Q: The target is bacterial holo-[acyl-carrier-protein] synthase, with this sequence: MIVGIGIDIVEISRIEETIARFGDRFLRRVFTPAEIAYCQRAAHPAERFAARFAAKEAALKALGTGKRGGIRWHDVEIVPSPSGQPRIELHARAHERLRALGGRRAHVSLSHGRDLAVAQVVLEG

The starting minibinder is: SEELEEEIQKKQKQFLKEALRQIREILRRNDGKKKIEHASVQIENGKIVKVNMNVKSLKPEYEEELKEVLKKLSKKTYKSIKERYEEELKKQ

Co-folded model of the target and the binder:
Amino acid sequence: MIVGIGIDIVEISRIEETIARFGDRFLRRVFTPAEIAYCQRAAHPAERFAARFAAKEAALKALGTGKRGGIRWHDVEIVPSPSGQPRIELHARAHERLRALGGRRAHVSLSHGRDLAVAQVVLEG
Amino acid sequence: SEELEEEIQKKQKQFLKEALRQIREILRRNDGKKKIEHASVQIENGKIVKVNMNVKSLKPEYEEELKEVLKKLSKKTYKSIKERYEEELKKQ
Repeated sequence: MIVGIGIDIVEISRIEETIARFGDRFLRRVFTPAEIAYCQRAAHPAERFAARFAAKEAALKALGTGKRGGIRWHDVEIVPSPSGQPRIELHARAHERLRALGGRRAHVSLSHGRDLAVAQVVLEG
Repeated sequence: SEELEEEIQKKQKQFLKEALRQIREILRRNDGKKKIEHASVQIENGKIVKVNMNVKSLKPEYEEELKEVLKKLSKKTYKSIKERYEEELKKQ
């Protein structure tokens, strides 16, 4: 069954501006080294970063912890898969929260157009 | 099952792309210059329990349209996944 759904939308230009202002400090605070490497290989890195930011926010909303409930940005990781579809991995306190909700796994979907990135996370029990 | 996961992901992506198209149309009609800084929805038991929006200068009627798009996206996703699990159980 579904134990939670979160949806998040973010402007790609907002993420791009934040990267321009804060650089690696912002990137390392929010994204894992693997995520940074993957996003930076794209022709338009800001699109990949924005989509992953939206996915992390959607996951936090699905987990329903208010101001994240002690869950760190790196506890939510978006991983490429061989099929080309992204996967979401929940670590540490994010994983603990999923289990507390009766969840067994999480699913993510990402999409973007021009200046918007959107993500949806579904928690399955 | 891996097959069930792929069907769920395909449906999610389809619904998400349609929702994105509708959201972009709402922003275009508002005046094309307004931006969504952040908008998010939390759903529990098939119901929207929280909506967070930081949308600059969006008219109230378009803000309501945006909320309805997010509500429809979440309901379609919930219903689609629930129906798929129910179908899988009938095969057992």

A: All the structures and outcomes that follow are computed, and none has been measured.

Q: His38, on the binder's first strand, hydrogen-bonds to the target's Asp8. What does His38Asn do?

A: It is predicted to be neutral. The shorter asparagine only grazes the target's Asp8 and Lys61, while the binder's Lys35 gains a hydrogen bond to the backbone of target Glu11. The histidine's bond seems dispensable, and the starting design remains the baseline.

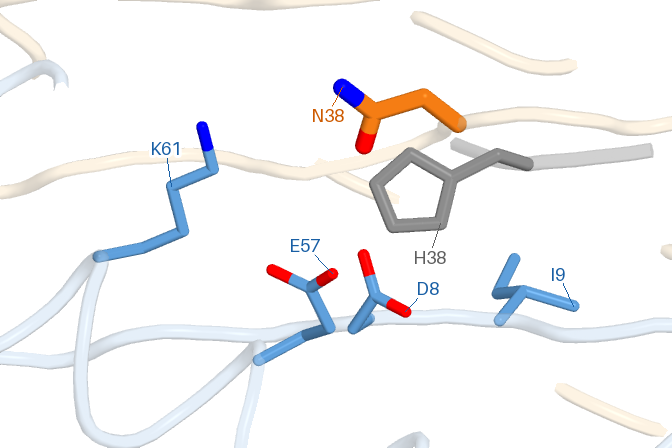
His38Asn beside the target's Asp8, Ile9, Glu57 and Lys61, with the old side chain gray, the new one orange and target residues blue. Only one of the repeated predictions is pictured each time, with dashes for its possible hydrogen bonds; the text counts only contacts that most of the models share.

Q: And His38Arg, which replaces the same Asp8 partner with a long, positive side chain?

A: Again the ranking is about level, so His38 stays. Arginine forms a salt bridge with the target's Glu57 but also approaches its Arg14, and the attraction and repulsion may cancel.

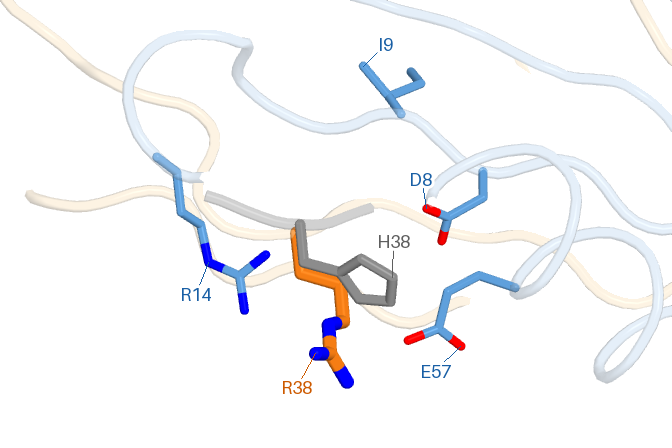
His38Arg with the target's Asp8, Ile9, Arg14 and Glu57.

Q: Leu73, in the binder's second helix, rests against the target's Ile7. How does Leu73Arg fare?

A: It ranks lower and is dropped. The variant cannot be placed on the target with confidence, so its contacts are unknown. A charged group is probably a poor partner for that hydrophobic strand residue.

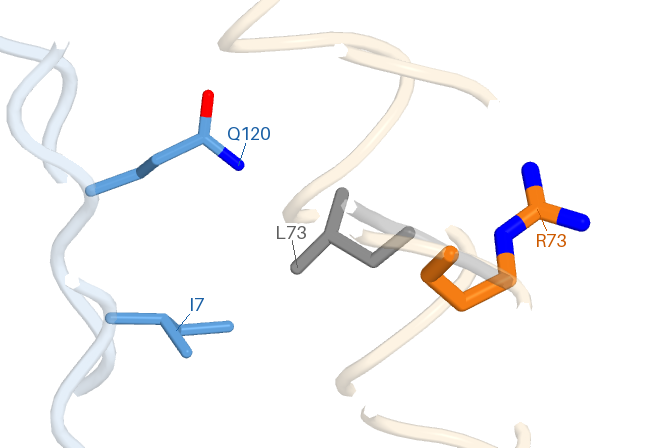
Leu73Arg with the target's Ile7 and Gln120.

Q: Arg24, in the binder's first helix, lies against Arg114 in a target loop. What about Arg24Glu?

A: The predicted effect is positive. Glutamate hydrogen-bonds to the backbone of Arg114, and two positive charges no longer sit together. Both changes plausibly help, and this variant becomes the baseline.

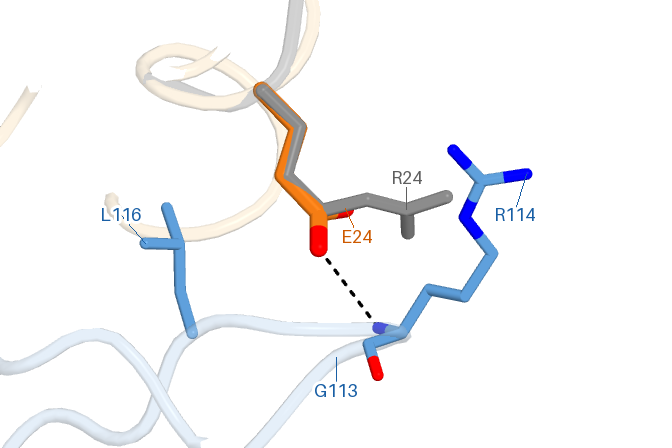
Arg24Glu with the target's Gly113, Arg114 and Leu116.

Q: Lys34, in a binder loop, also sits near the positive charge of the target's Arg114. What happens with Lys34Leu?

A: The modelled interface deteriorates, so Lys34 is retained. Leucine finds no lasting contact with the target, and the binder adopts a different pose. Removing a like charge is evidently not enough, though the contacts don't explain the shift.

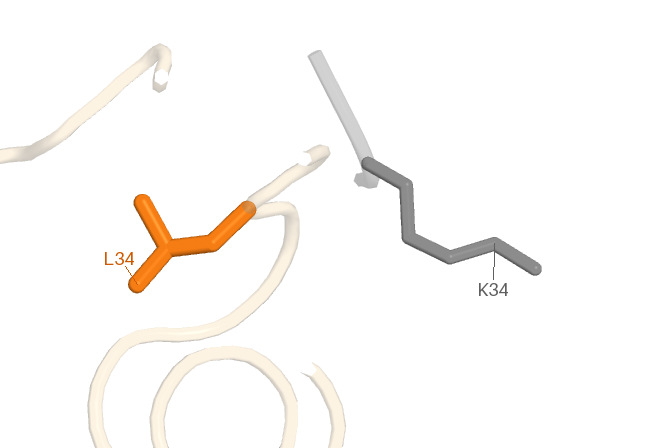
Lys34Leu, with the old binder superimposed on the new pose and no target residue near enough to draw.

Q: Back at the binder's Leu73, which leans on target Ile7, what does Leu73Ile do?

A: It is predicted to be deleterious and is set aside. Isoleucine loses steady contact with the target. The binder's Gln12 and Leu16 pick up contacts with target Gln120, but its Gln9 loses a hydrogen bond to the backbone of target Pro86. Since both arginine and isoleucine fall short, the site probably needs leucine's shape as well as its hydrophobicity.

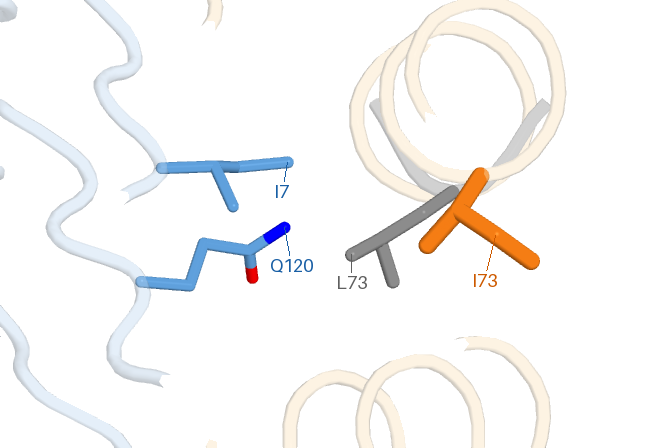
Leu73Ile with the target's Ile7 and Gln120.

Q: Lys17 in the binder's first helix brushes the target's Ser111, and Ser40 in its first strand lies against target Lys61. How does Lys17Leu+Ser40Asn compare?

A: It ranks far lower, and neither mutation is kept. No reliable pose emerges, so there are no new contacts to interpret, and either mutation or both could be responsible.

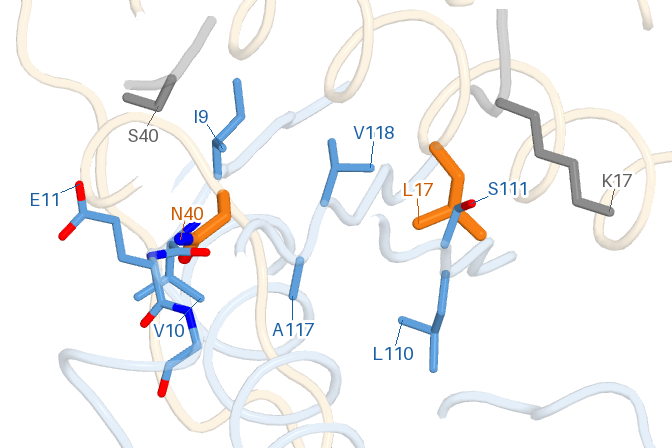
Lys17Leu+Ser40Asn overlaid on the baseline's pose, with target residues including Ile9, Glu11, Ser111 and Val118.

Q: Ile36, on the binder's first strand, has a backbone hydrogen bond with the target's Glu11. What about Ile36Glu?

A: The predicted effect is strongly negative, so Ile36 stays. The binder's placement becomes uncertain. Glutamate could make the same backbone bond, which points to the side chain: it would bring a negative charge near Glu11 and remove a branched hydrophobic residue well suited to a strand.

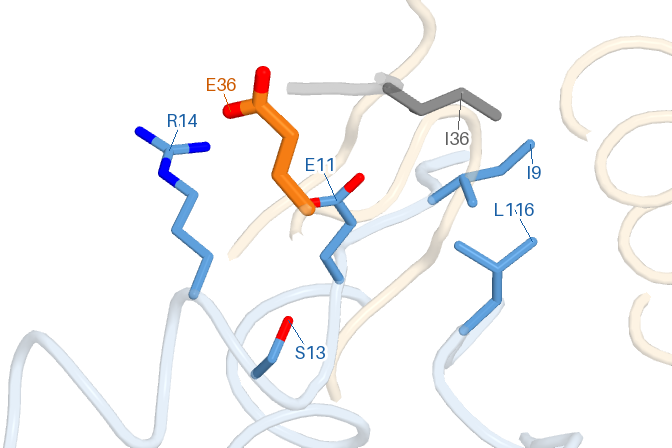
Ile36Glu overlaid on the baseline's pose, with the target's Ile9, Glu11, Arg14 and Leu116.

Q: The binder's Glu24 bonds to the backbone of target Arg114, and its Ser40 touches target Lys61. What does Glu24Arg+Ser40Ile do?

A: The pair is predicted to weaken binding and is discarded. Arg24 restores the repulsion with Arg114, which was already less favorable on its own. Ile40 still touches Lys61, but the binder's Ala39 and Val41 lose their backbone bonds to the target's Ile9 and Ile7. The bulkier residue may disturb this strand pairing, although its share is not isolated.

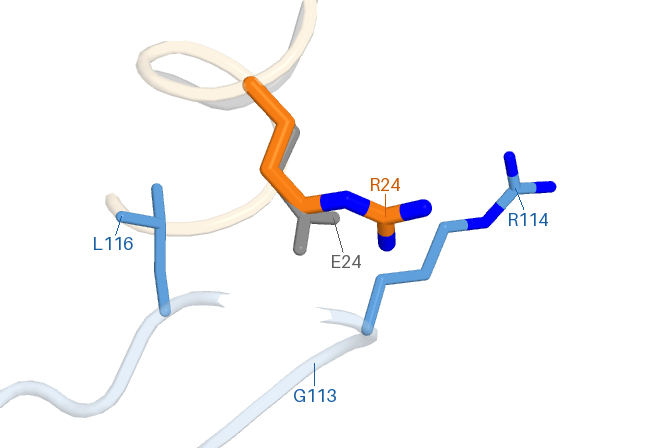
Glu24Arg with the target's Gly113, Arg114 and Leu116.

Q: Ser74, in the binder's second helix, is only just in contact with the target's Ile5, Ile7 and Gln120. And Ser74Ala?

A: The modelled interface improves, making this the baseline. Alanine touches those residues just as lightly, but it favors a helix and may suit the nearby isoleucines better than a hydroxyl does. Elsewhere, the binder's Ile23 meets target Ile9 and its Lys35 forms a salt bridge with target Glu17, while its Leu20 leaves target Ser111.

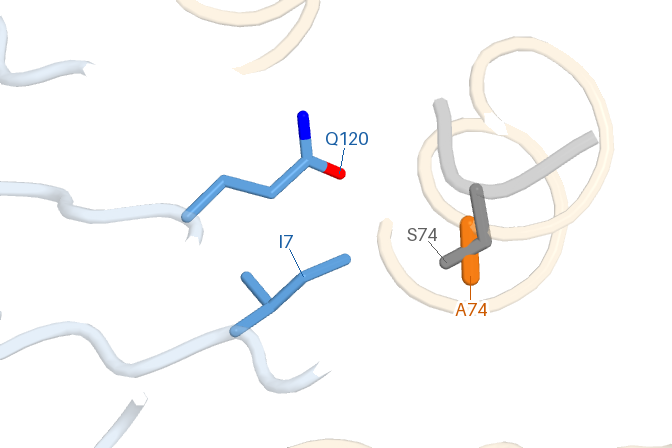
Ser74Ala with the target's Ile7 and Gln120.

Q: Leu16, in the binder's first helix, covers the target's Ser109, Leu110, Val118 and Gln120, while Lys33, in a binder loop, has no regular partner. What comes of Leu16Val+Lys33Pro?

A: This variant ranks higher and takes over as the baseline. Valine keeps only Ser109 and Val118, and proline stays clear of the target. The binder's Gln12 now hydrogen-bonds to target Gln120 and its Leu20 returns to target Ser111, though the new Lys35 salt bridge disappears. Valine may let the helix settle more closely, and proline may stiffen the loop, but their effects cannot be separated.

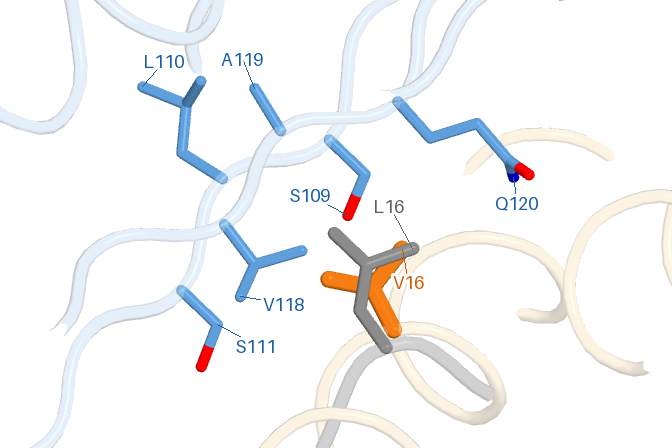
Leu16Val with the target's Ser109, Leu110, Val118 and Gln120.

Q: Val41, on the binder's first strand, pairs backbone to backbone with the target's Ile7. What does Val41Ala do?

A: It is predicted to strengthen binding and joins the baseline. Alanine preserves the backbone bond and also nestles against Ile7. The binder's Val16 reaches target Gln120, and its Gln12 shifts its hydrogen bond to that residue's backbone. A smaller side chain probably allows a snugger fit here.

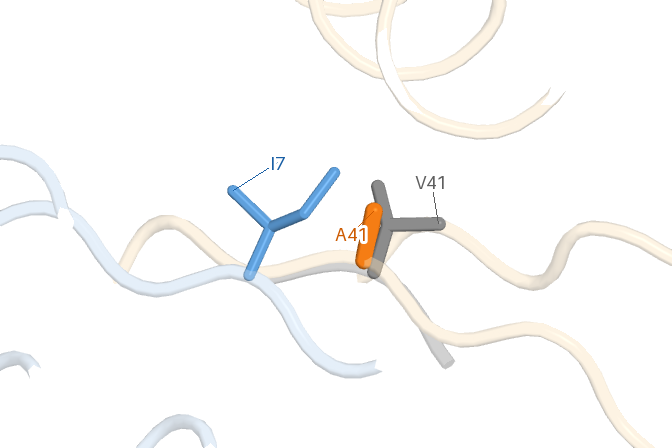
Val41Ala with the target's Ile7.

Q: Leu27 in the binder's first helix skims the target's Leu116, and Ile81 in the second sits on target Ile2 and Val122. How about Leu27Arg+Ile81Leu?

A: Together they are predicted to be deleterious, and the baseline stands. Yet Arg27 lies against Leu116 and forms salt bridges with the target's Glu11 and Asp115, while Leu81 keeps the old partners. The contacts don't account for the decline or show which mutation causes it, and added salt bridges clearly don't guarantee a better prediction.

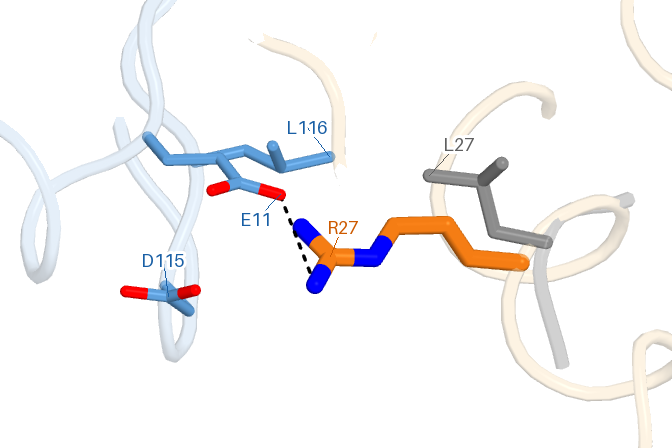
Leu27Arg with the target's Glu11, Asp115 and Leu116.

Q: Ile8, in the binder's first helix, makes glancing contact with the target's His107. What about Ile8Leu?

A: The prediction is essentially unchanged, so Ile8 remains. Leucine has no consistent target contact. The binder's Gln9 regains its bond to the backbone of target Pro86, while its Gln12 loses contacts with target Ser109 and Gln120. This position appears peripheral.

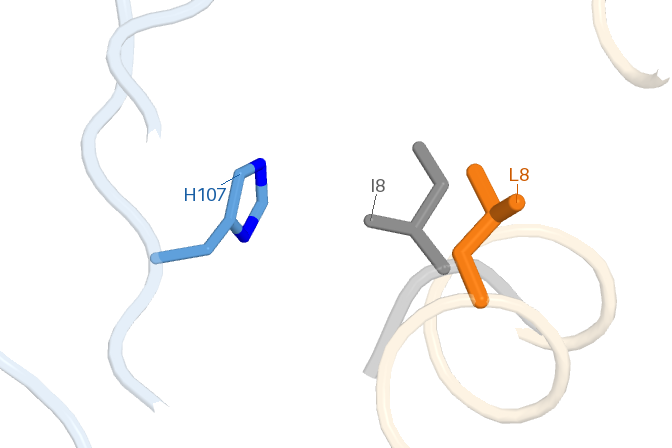
Ile8Leu with the target's His107.

Q: In the binder's first helix, Lys13 lightly touches the target's Gln85 and Ser109, and Lys17 its Ser111. The binder's Ile43 pairs its backbone with target Ile5 and rests against it. What does Lys13Asn+Lys17Arg+Ile43Ala do?

A: The combination is predicted to be beneficial and becomes the baseline. Asn13 hydrogen-bonds to Gln85 and Ser109, Arg17 still only brushes Ser111, and Ala43 keeps the backbone bond while giving up the packing. The binder's Gln9 also bonds to the backbone of target Val108. A short amide seems well matched to this polar patch, but no single mutation can take the credit.

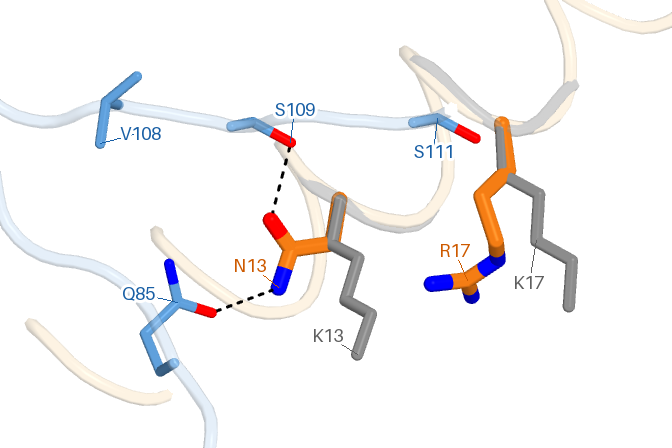
Lys13Asn+Lys17Arg with the target's Gln85, Val108, Ser109 and Ser111.

Q: Glu88, in the binder's second helix, has no stable contact with the target. What happens with Glu88Leu?

A: The effect is predicted to be neutral, and the mutation is not adopted. Leucine doesn't engage the target either, which probably explains why so different a side chain matters so little.

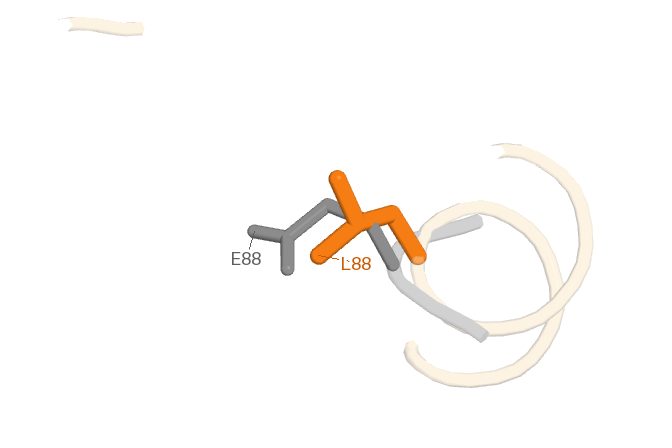
Glu88Leu, with no target residue near enough to draw.

Q: Which design is best overall?

A: It is the one carrying Lys13Asn+Leu16Val+Lys17Arg+Arg24Glu+Lys33Pro+Val41Ala+Ile43Ala+Ser74Ala. It ranks far above the start, and its interface is predicted with confidence.

Its sequence is: SEELEEEIQKKQNQFVREALRQIEEILRRNDGPKKIEHASAQAENGKIVKVNMNVKSLKPEYEEELKEVLKKLAKKTYKSIKERYEEELKKQ

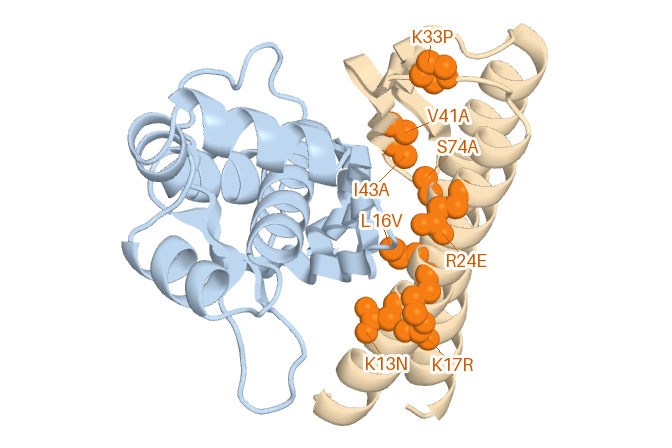
The whole final complex, with the target pale blue, the binder pale orange and side chains that differ from the start as orange spheres.

Q: What does this target want from a binder?

A: The predictions favor a strand that pairs with the target's own, with binder positions 39, 41 and 43 bonding to the backbones of target Ile9, Ile7 and Ile5. Alanine occupies all three, though only at 41 is its advantage isolated. Ser40 and Ile36 are best kept.

They also favor hydrophobic cover from the binder's helices: Val16 and Leu20 on target Val118, Ile23 and Leu70 on target Ile9, Leu73 on target Ile7, and Tyr78 and Ile81 on target Ile2, with alanine preferred to serine at binder position 74. Polar side chains complete the modelled interface. The binder's Asn13 meets target Gln85 and Ser109, its Gln12 and Thr77 meet Gln120, its Tyr85 meets Glu124, its Glu5 meets Arg105, and its Glu24 suits the Arg114 loop.

Binder positions 8, 38 and 88 tolerate the substitutions tried. The predictions disfavor arginine at 24, leucine at 34, glutamate at 36, and arginine or isoleucine at 73. Larger residues at 40 also deserve caution, although they appear only alongside other mutations.